Mutating a nanobody against a HigA antidote protein

The target is a HigA family addiction module antidote protein from Rhodobacterales, the antitoxin half of a bacterial toxin-antitoxin pair.

Target sequence: MVLQNPVHPGEILKAEFLAELGLSAGNLAKAARVPLARIEGILRQEMDLTADMAIRLSKYLGTSPEFWLNLQRNYDHGIATS

Starting nanobody: QVQLVESGGGLVQTGDSLRLSCAASGRTSRILIMGWFRQAPGKERELVAAIFSKSGITYYADFAKGRFTISRDNAKNMLYLRMSSLKPEDTAVYYCAAELFAIGRITKEELVYWGQGTQVTVSS

The two are predicted to dock like this:
Amino acid sequence: MVLQNPVHPGEILKAEFLAELGLSAGNLAKAARVPLARIEGILRQEMDLTADMAIRLSKYLGTSPEFWLNLQRNYDHGIATS
Amino acid sequence: QVQLVESGGGLVQTGDSLRLSCAASGRTSRILIMGWFRQAPGKERELVAAIFSKSGITYYADFAKGRFTISRDNAKNMLYLRMSSLKPEDTAVYYCAAELFAIGRITKEELVYWGQGTQVTVSS
Repeated sequence: MVLQNPVHPGEILKAEFLAELGLSAGNLAKAARVPLARIEGILRQEMDLTADMAIRLSKYLGTSPEFWLNLQRNYDHGIATS
Repeated sequence: QVQLVESGGGLVQTGDSLRLSCAASGRTSRILIMGWFRQAPGKERELVAAIFSKSGITYYADFAKGRFTISRDNAKNMLYLRMSSLKPEDTAVYYCAAELFAIGRITKEELVYWGQGTQVTVSS
């Protein structure tokens, strides 16, 4: 399996949620009760989206936790095979 | 809240092309991502391709890359899968699926919806 340009969960968080909903990283961090540094790290694609983060984001954004975990898994797979 | 109806399946020969369609109706504005899955007899259902509603970012399984193209017409609420260079191992029931989001609390009922599937059979 080869993914040439793996898509990090941070790109999806930015494009499908923050941009679409008009949310800043700060607004999201406050609303989801997570440290701003964690949100910013994910958005800059410098940090993995952990299971704890998946749970917190899913509760606020109304997704399933699996949505986020699958995005991270797909990204990890793409990096490992590129 | 969302209904998905696939069409376009059928019997084709190795090397042929085929386009699957999926009509979405209902609360389609809440759709976050749509995708195609397939299930061959005796195998588990597997992802073929997916596309995000707003960004248009796509994902493809390895077997689909270079041969299949997922696309969406948001104005018509249609999802498409163009399949080319078909092989016997592509024989399966192909399912359309949609995952929604529910900001504002209401959750739970269902975030993932499935169509009933359309059969694709590729003869050698």

The site is a helical surface where the target's hydrophobic I12, F17, L21, L61 and F67 lie beside its acidic E16 and E20. The starting nanobody, our first lead, covers the hydrophobic residues with side chains including L32, F52 and I103, while its K54 and S55 hydrogen-bond to target E16. Numbering is sequential along each chain, with no antibody scheme. Every structure and every effect on binding here comes from computation, not experiment.

What does S55Y, in the binder's CDR2, do to the design?

Result: Predicted affinity falls. Binder S55 hydrogen-bonds to target E16 through both backbone and side chain, whereas the tyrosine variant cannot be placed reliably. A bulky ring probably cannot reproduce serine's short-range bond.

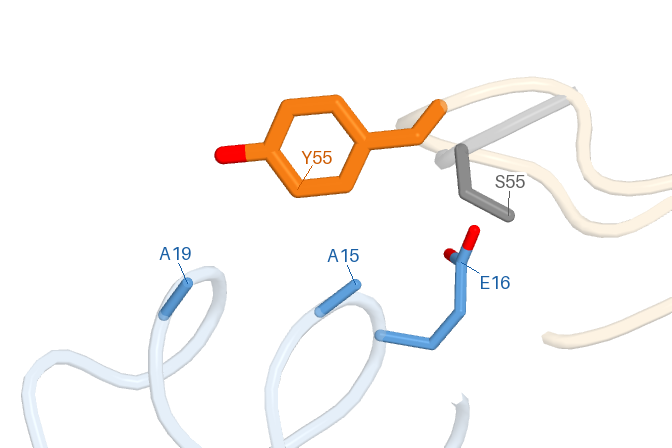
S55Y near target A15, E16 and A19, with the old side chain gray, the new one orange and target residues blue. The close-ups each come from a single predicted structure, whose polar contacts are dashed; the description keeps to bonds found in a majority of the models.

How does I33L, in CDR1, compare with the current lead?

Result: Predicted affinity is about the same, and the lead stays. Isoleucine only grazes target F67 and leucine packs against it, but binder E99 loses its hydrogen bond to target S64. The gain and loss may cancel.

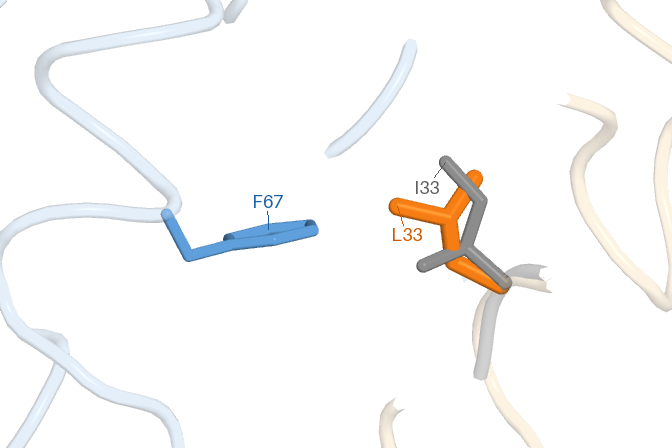
I33L beside target F67.

What happens when CDR3 takes I103D+L111F?

Result: The variant comes out behind in the prediction. In the lead, I103 rests on target L21 and L61, and L111 on target T63; the variant has no dependable pose. A charge against two leucines is plausibly costly, though the larger ring at 111 could also contribute.

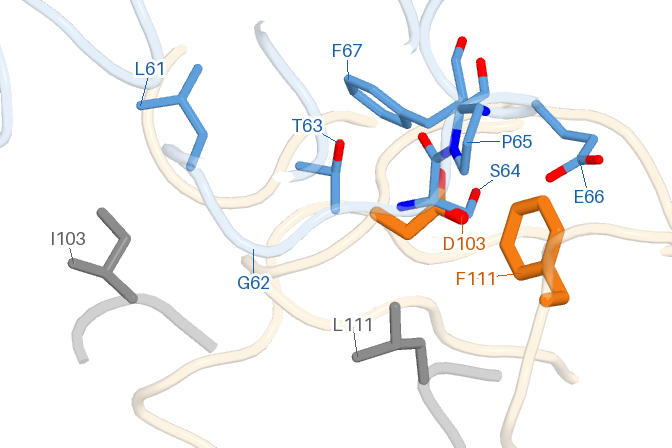
I103D+L111F laid onto the lead's pose, along target L61 to F67.

How does the CDR2 pair F52Y+Y59H fare?

Result: The predicted effect is negative. Binder F52 sits among target I12, E16, F67 and L71, and binder Y59 lies against target N74. Both replacements remain aromatic, yet the binding arrangement becomes uncertain, and their effects cannot be separated.

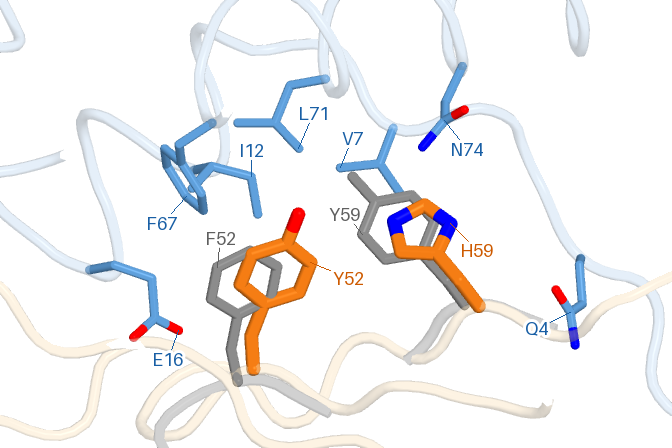
F52Y+Y59H, with target residues including I12, E16, F67, L71 and N74.

And what of F52Y+L111I, spanning CDR2 and CDR3?

Result: Predicted affinity decreases. The model offers no trustworthy replacement for the packing of binder F52, or of L111 on target T63. Both F52Y variants lose, suggesting that a hydroxyl is unwelcome in this largely hydrophobic spot, although neither tests it alone.

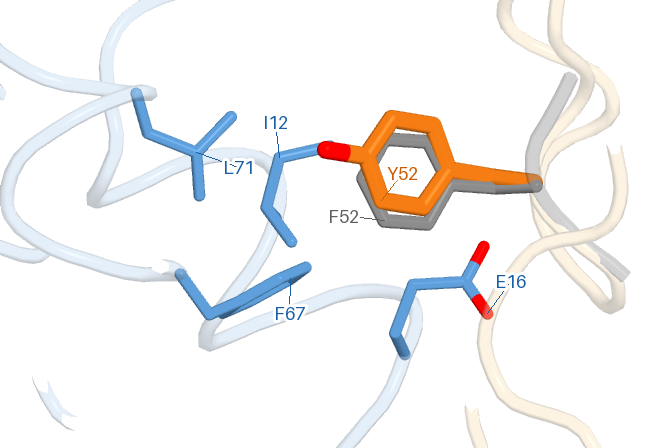
F52Y among target I12, E16, F67 and L71.

What does L111M do by itself in CDR3?

Result: The prediction is essentially level, so the lead is unchanged. Leucine's packing on target T63 gives way to a glancing contact with target G62. Binder F52 also leaves target L71, and binder E99 loses its bond to target S64, so these contacts appear dispensable.

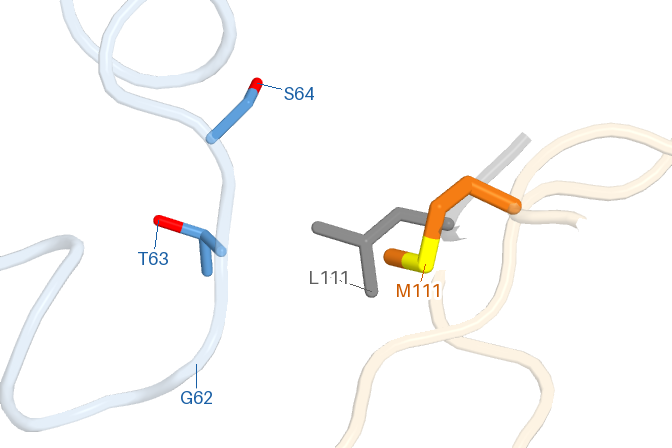
L111M beside target G62, T63 and S64.

Where does F52N+I103R, in CDR2 and CDR3, stand?

Result: It scores below the current lead. Two binder side chains that covered hydrophobic target residues, including I12, F67, L21 and L61, become polar or charged, and no convincing pose emerges. Lost hydrophobic burial is a likely cause, at either position or both.

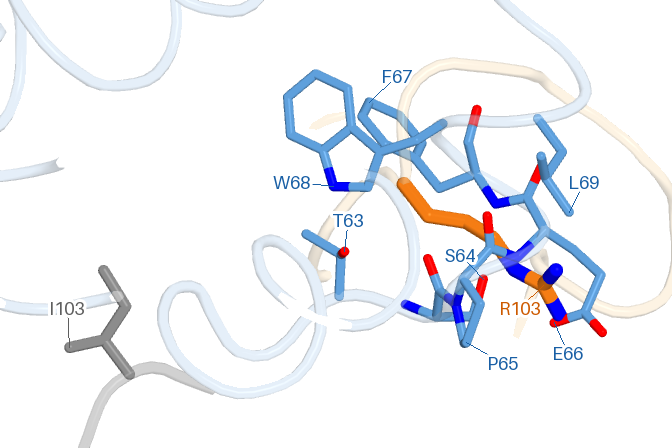
I103R laid onto the lead's pose, near target T63 to L69.

What is the effect of L32K in CDR1?

Result: Predicted affinity falls. Binder L32 packs against target E16, F17 and F67, while the lysine variant's placement is unresolved. Although acidic residues are nearby, the two aromatic rings probably make this a better home for an uncharged side chain.

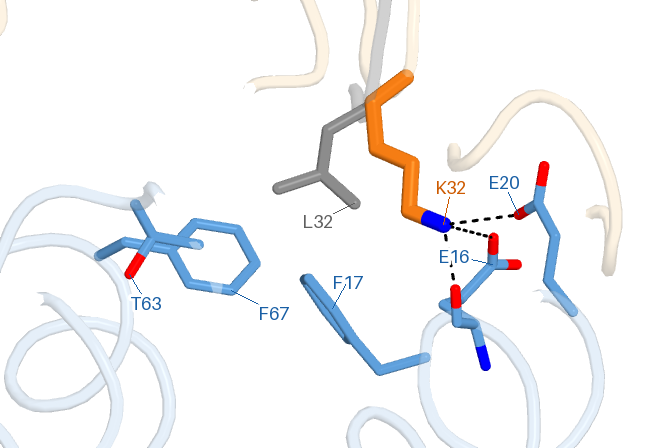
L32K with target E16, F17, E20, T63 and F67.

How does A102V, in CDR3, compare?

Result: There is no real change in the prediction, and alanine stays. Both residues make the same backbone-to-backbone hydrogen bond with target G62, an interaction that apparently gains nothing from valine's extra carbons.

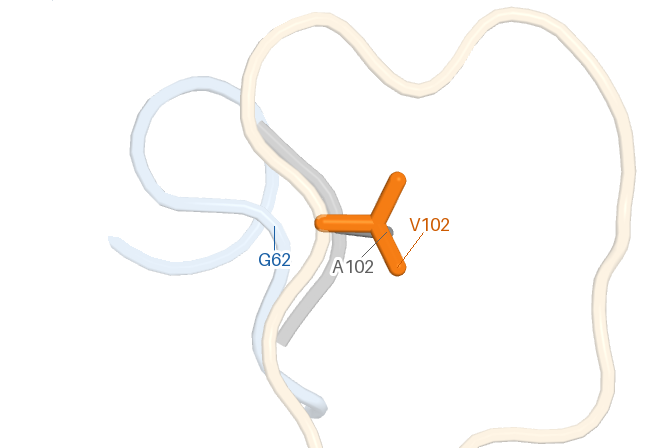
A102V next to target G62.

What follows from S55T in CDR2?

Result: The predicted effect is negative. Threonine retains a hydroxyl like the one binder S55 offers target E16, but the variant settles into no reliable pose. Its extra methyl may crowd the turn; together with S55Y, this suggests little room beyond serine.

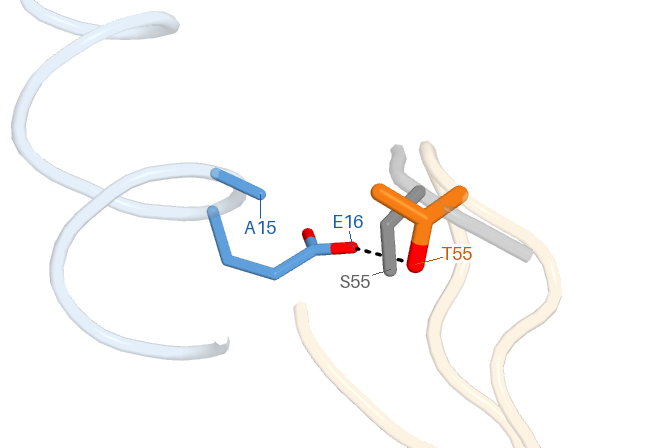
S55T beside target A15 and E16.

How does Y59D+T107E, in CDR2 and CDR3, fare?

Result: Predicted affinity rises, and this variant becomes the current lead. Where binder Y59 touched target N74, D59 packs against the target's N-terminal L3, Q4 and N5 and hydrogen-bonds to the backbone of Q4 and N5. A short carboxylate is well suited to exposed backbone amides.

Binder I33 and F37 also gain target M1, and binder F52 trades target L71 for L3, while binder I57 loses target I12. Position 107 has no steady target contact before or after. The contacts thus point to D59, though this pair alone cannot prove it.

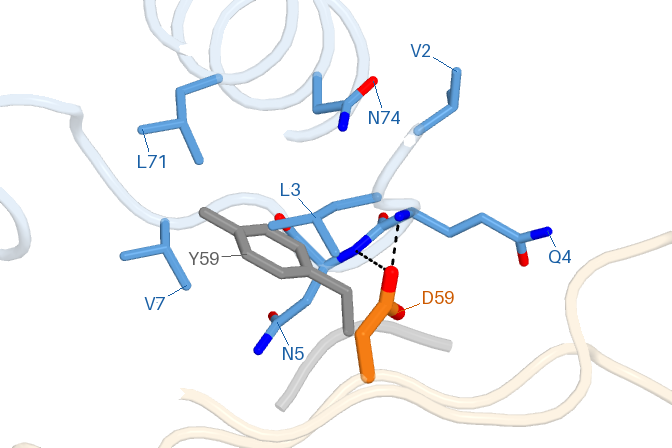
Y59D with target residues including L3, Q4, N5 and N74.

On this new lead, what does I57L+D59N do in CDR2?

Result: It comes out behind in the prediction. Binder L57 keeps target E11 but loses V7, and binder N59 merely brushes target Q4 and N74, without the backbone hydrogen bonds. Binder L111 also leaves target S64. A neutral amide may hold that backbone less well than a carboxylate, but I57L could share the blame.

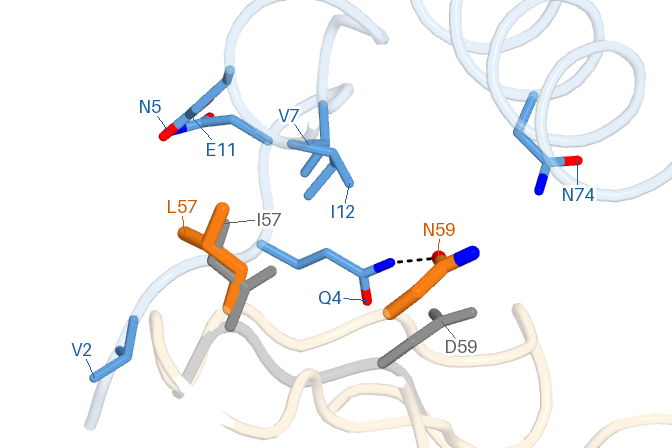
I57L+D59N with target residues including Q4, N5, V7, E11 and N74.

What does the CDR1 mutation I33L do on the current lead?

Result: Predicted affinity increases, and L33 is carried forward. Both isomers pack against target M1 and L3, and binder I57 loses target V7, so the contacts do not explain the gain. Leucine may fit the target's N-terminus better, which position 33 was not touching when the same mutation was neutral.

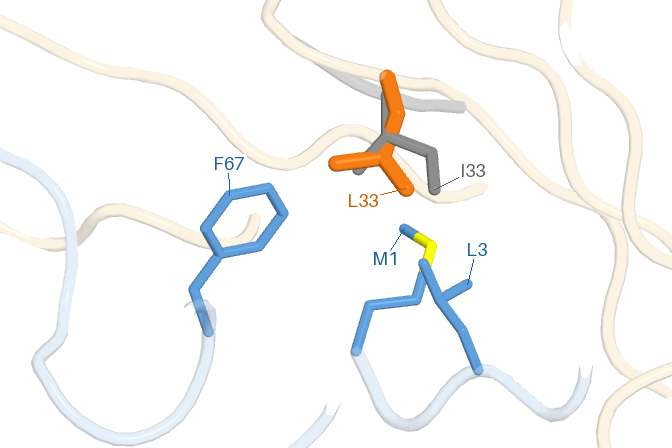
I33L with target M1, L3 and F67.

How does A102G, in CDR3, turn out?

Result: It comes out ahead in the prediction and joins the lead. Alanine's backbone bonded to target L61 and G62; glycine keeps only the L61 bond, and binder I103 stops packing on that leucine. These losses do not account for an improvement. Perhaps glycine lets the loop relax in a way that neither alanine nor valine allows.

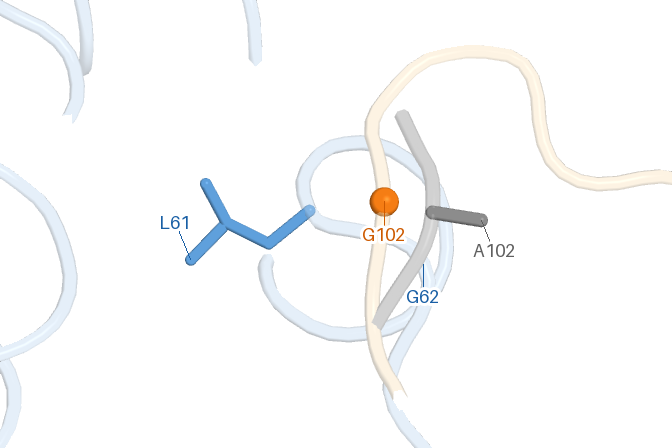
A102G beside target L61 and G62.

What about F101M, next door in CDR3?

Result: Predicted affinity falls sharply. Binder F101 packs against target F17 and L21, whereas methionine only skims target F17, L61 and G62. The binder also loses its K54 salt bridge to target E20 and its backbone bonds from T58 to target N5 and from G102 to target L61. New packing by binder L47 and S55 does not compensate. The broad, rigid ring likely seats the whole interface.

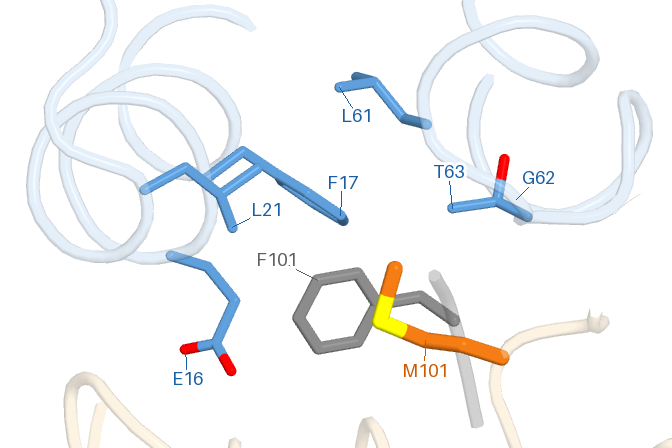
F101M with target residues including F17, L21, L61 and G62.

What happens with D59Y, which restores the original CDR2 residue?

Result: The variant scores far below the current lead. Tyrosine lies against target L71 and N74, giving up aspartate's hold on target L3, Q4 and N5. Binder L33 and F37 lose target M1, and binder T58 loses target N5, although binder F52 and I57 regain target L71 and V7, respectively. With E107 still present, this isolates D59 as important, probably for anchoring the target's N-terminus.

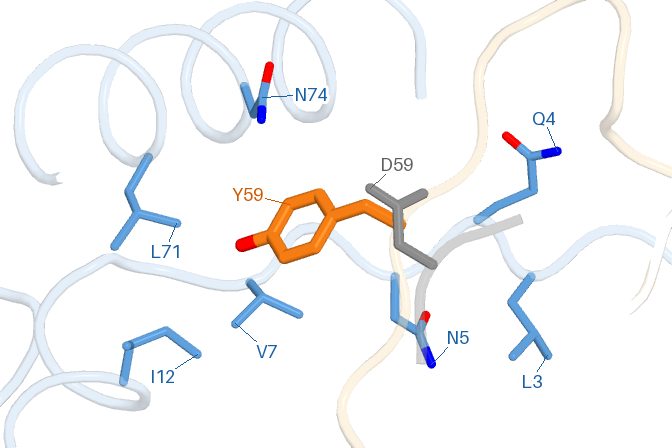
D59Y with target residues including L3, Q4, N5, L71 and N74.

The best design is I33L+Y59D+A102G+T107E. Its predicted affinity is far above the starting nanobody's, and its interface is modelled with moderate confidence.

Final nanobody: QVQLVESGGGLVQTGDSLRLSCAASGRTSRILLMGWFRQAPGKERELVAAIFSKSGITDYADFAKGRFTISRDNAKNMLYLRMSSLKPEDTAVYYCAAELFGIGRIEKEELVYWGQGTQVTVSS

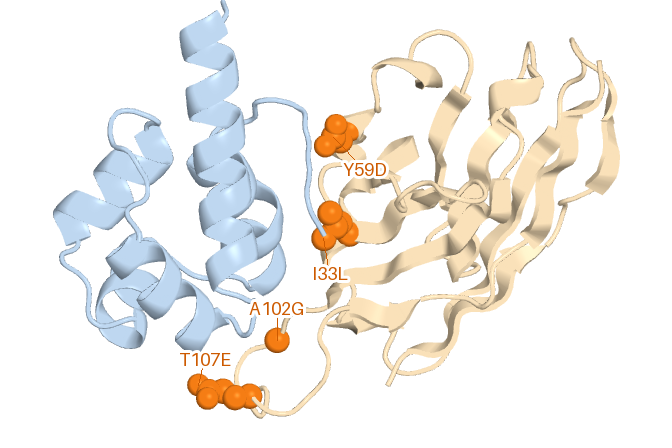
The final complex, with the target pale blue, the binder pale orange and the side chains that differ from the start as orange spheres.

Against this target, the predictions favor a binder that covers the hydrophobic helical surface while holding the N-terminal segment. Binder L32, F52 and F101 supply the cover, with the ring at 101 strongly preferred to methionine. Binder D59 bonds to the backbone of target Q4 and N5, supported by L33 against target M1 and L3. At the acidic edge, a small serine at binder 55 suits target E16, and binder K54 pairs with target E20. Glycine is favored at binder 102, while 111 tolerates methionine.

The predictions disfavor lysine at binder 32, larger side chains at 55 and tyrosine at 59. Added polarity at 52 and charge at 103 also look best avoided, though that evidence comes only from paired mutations.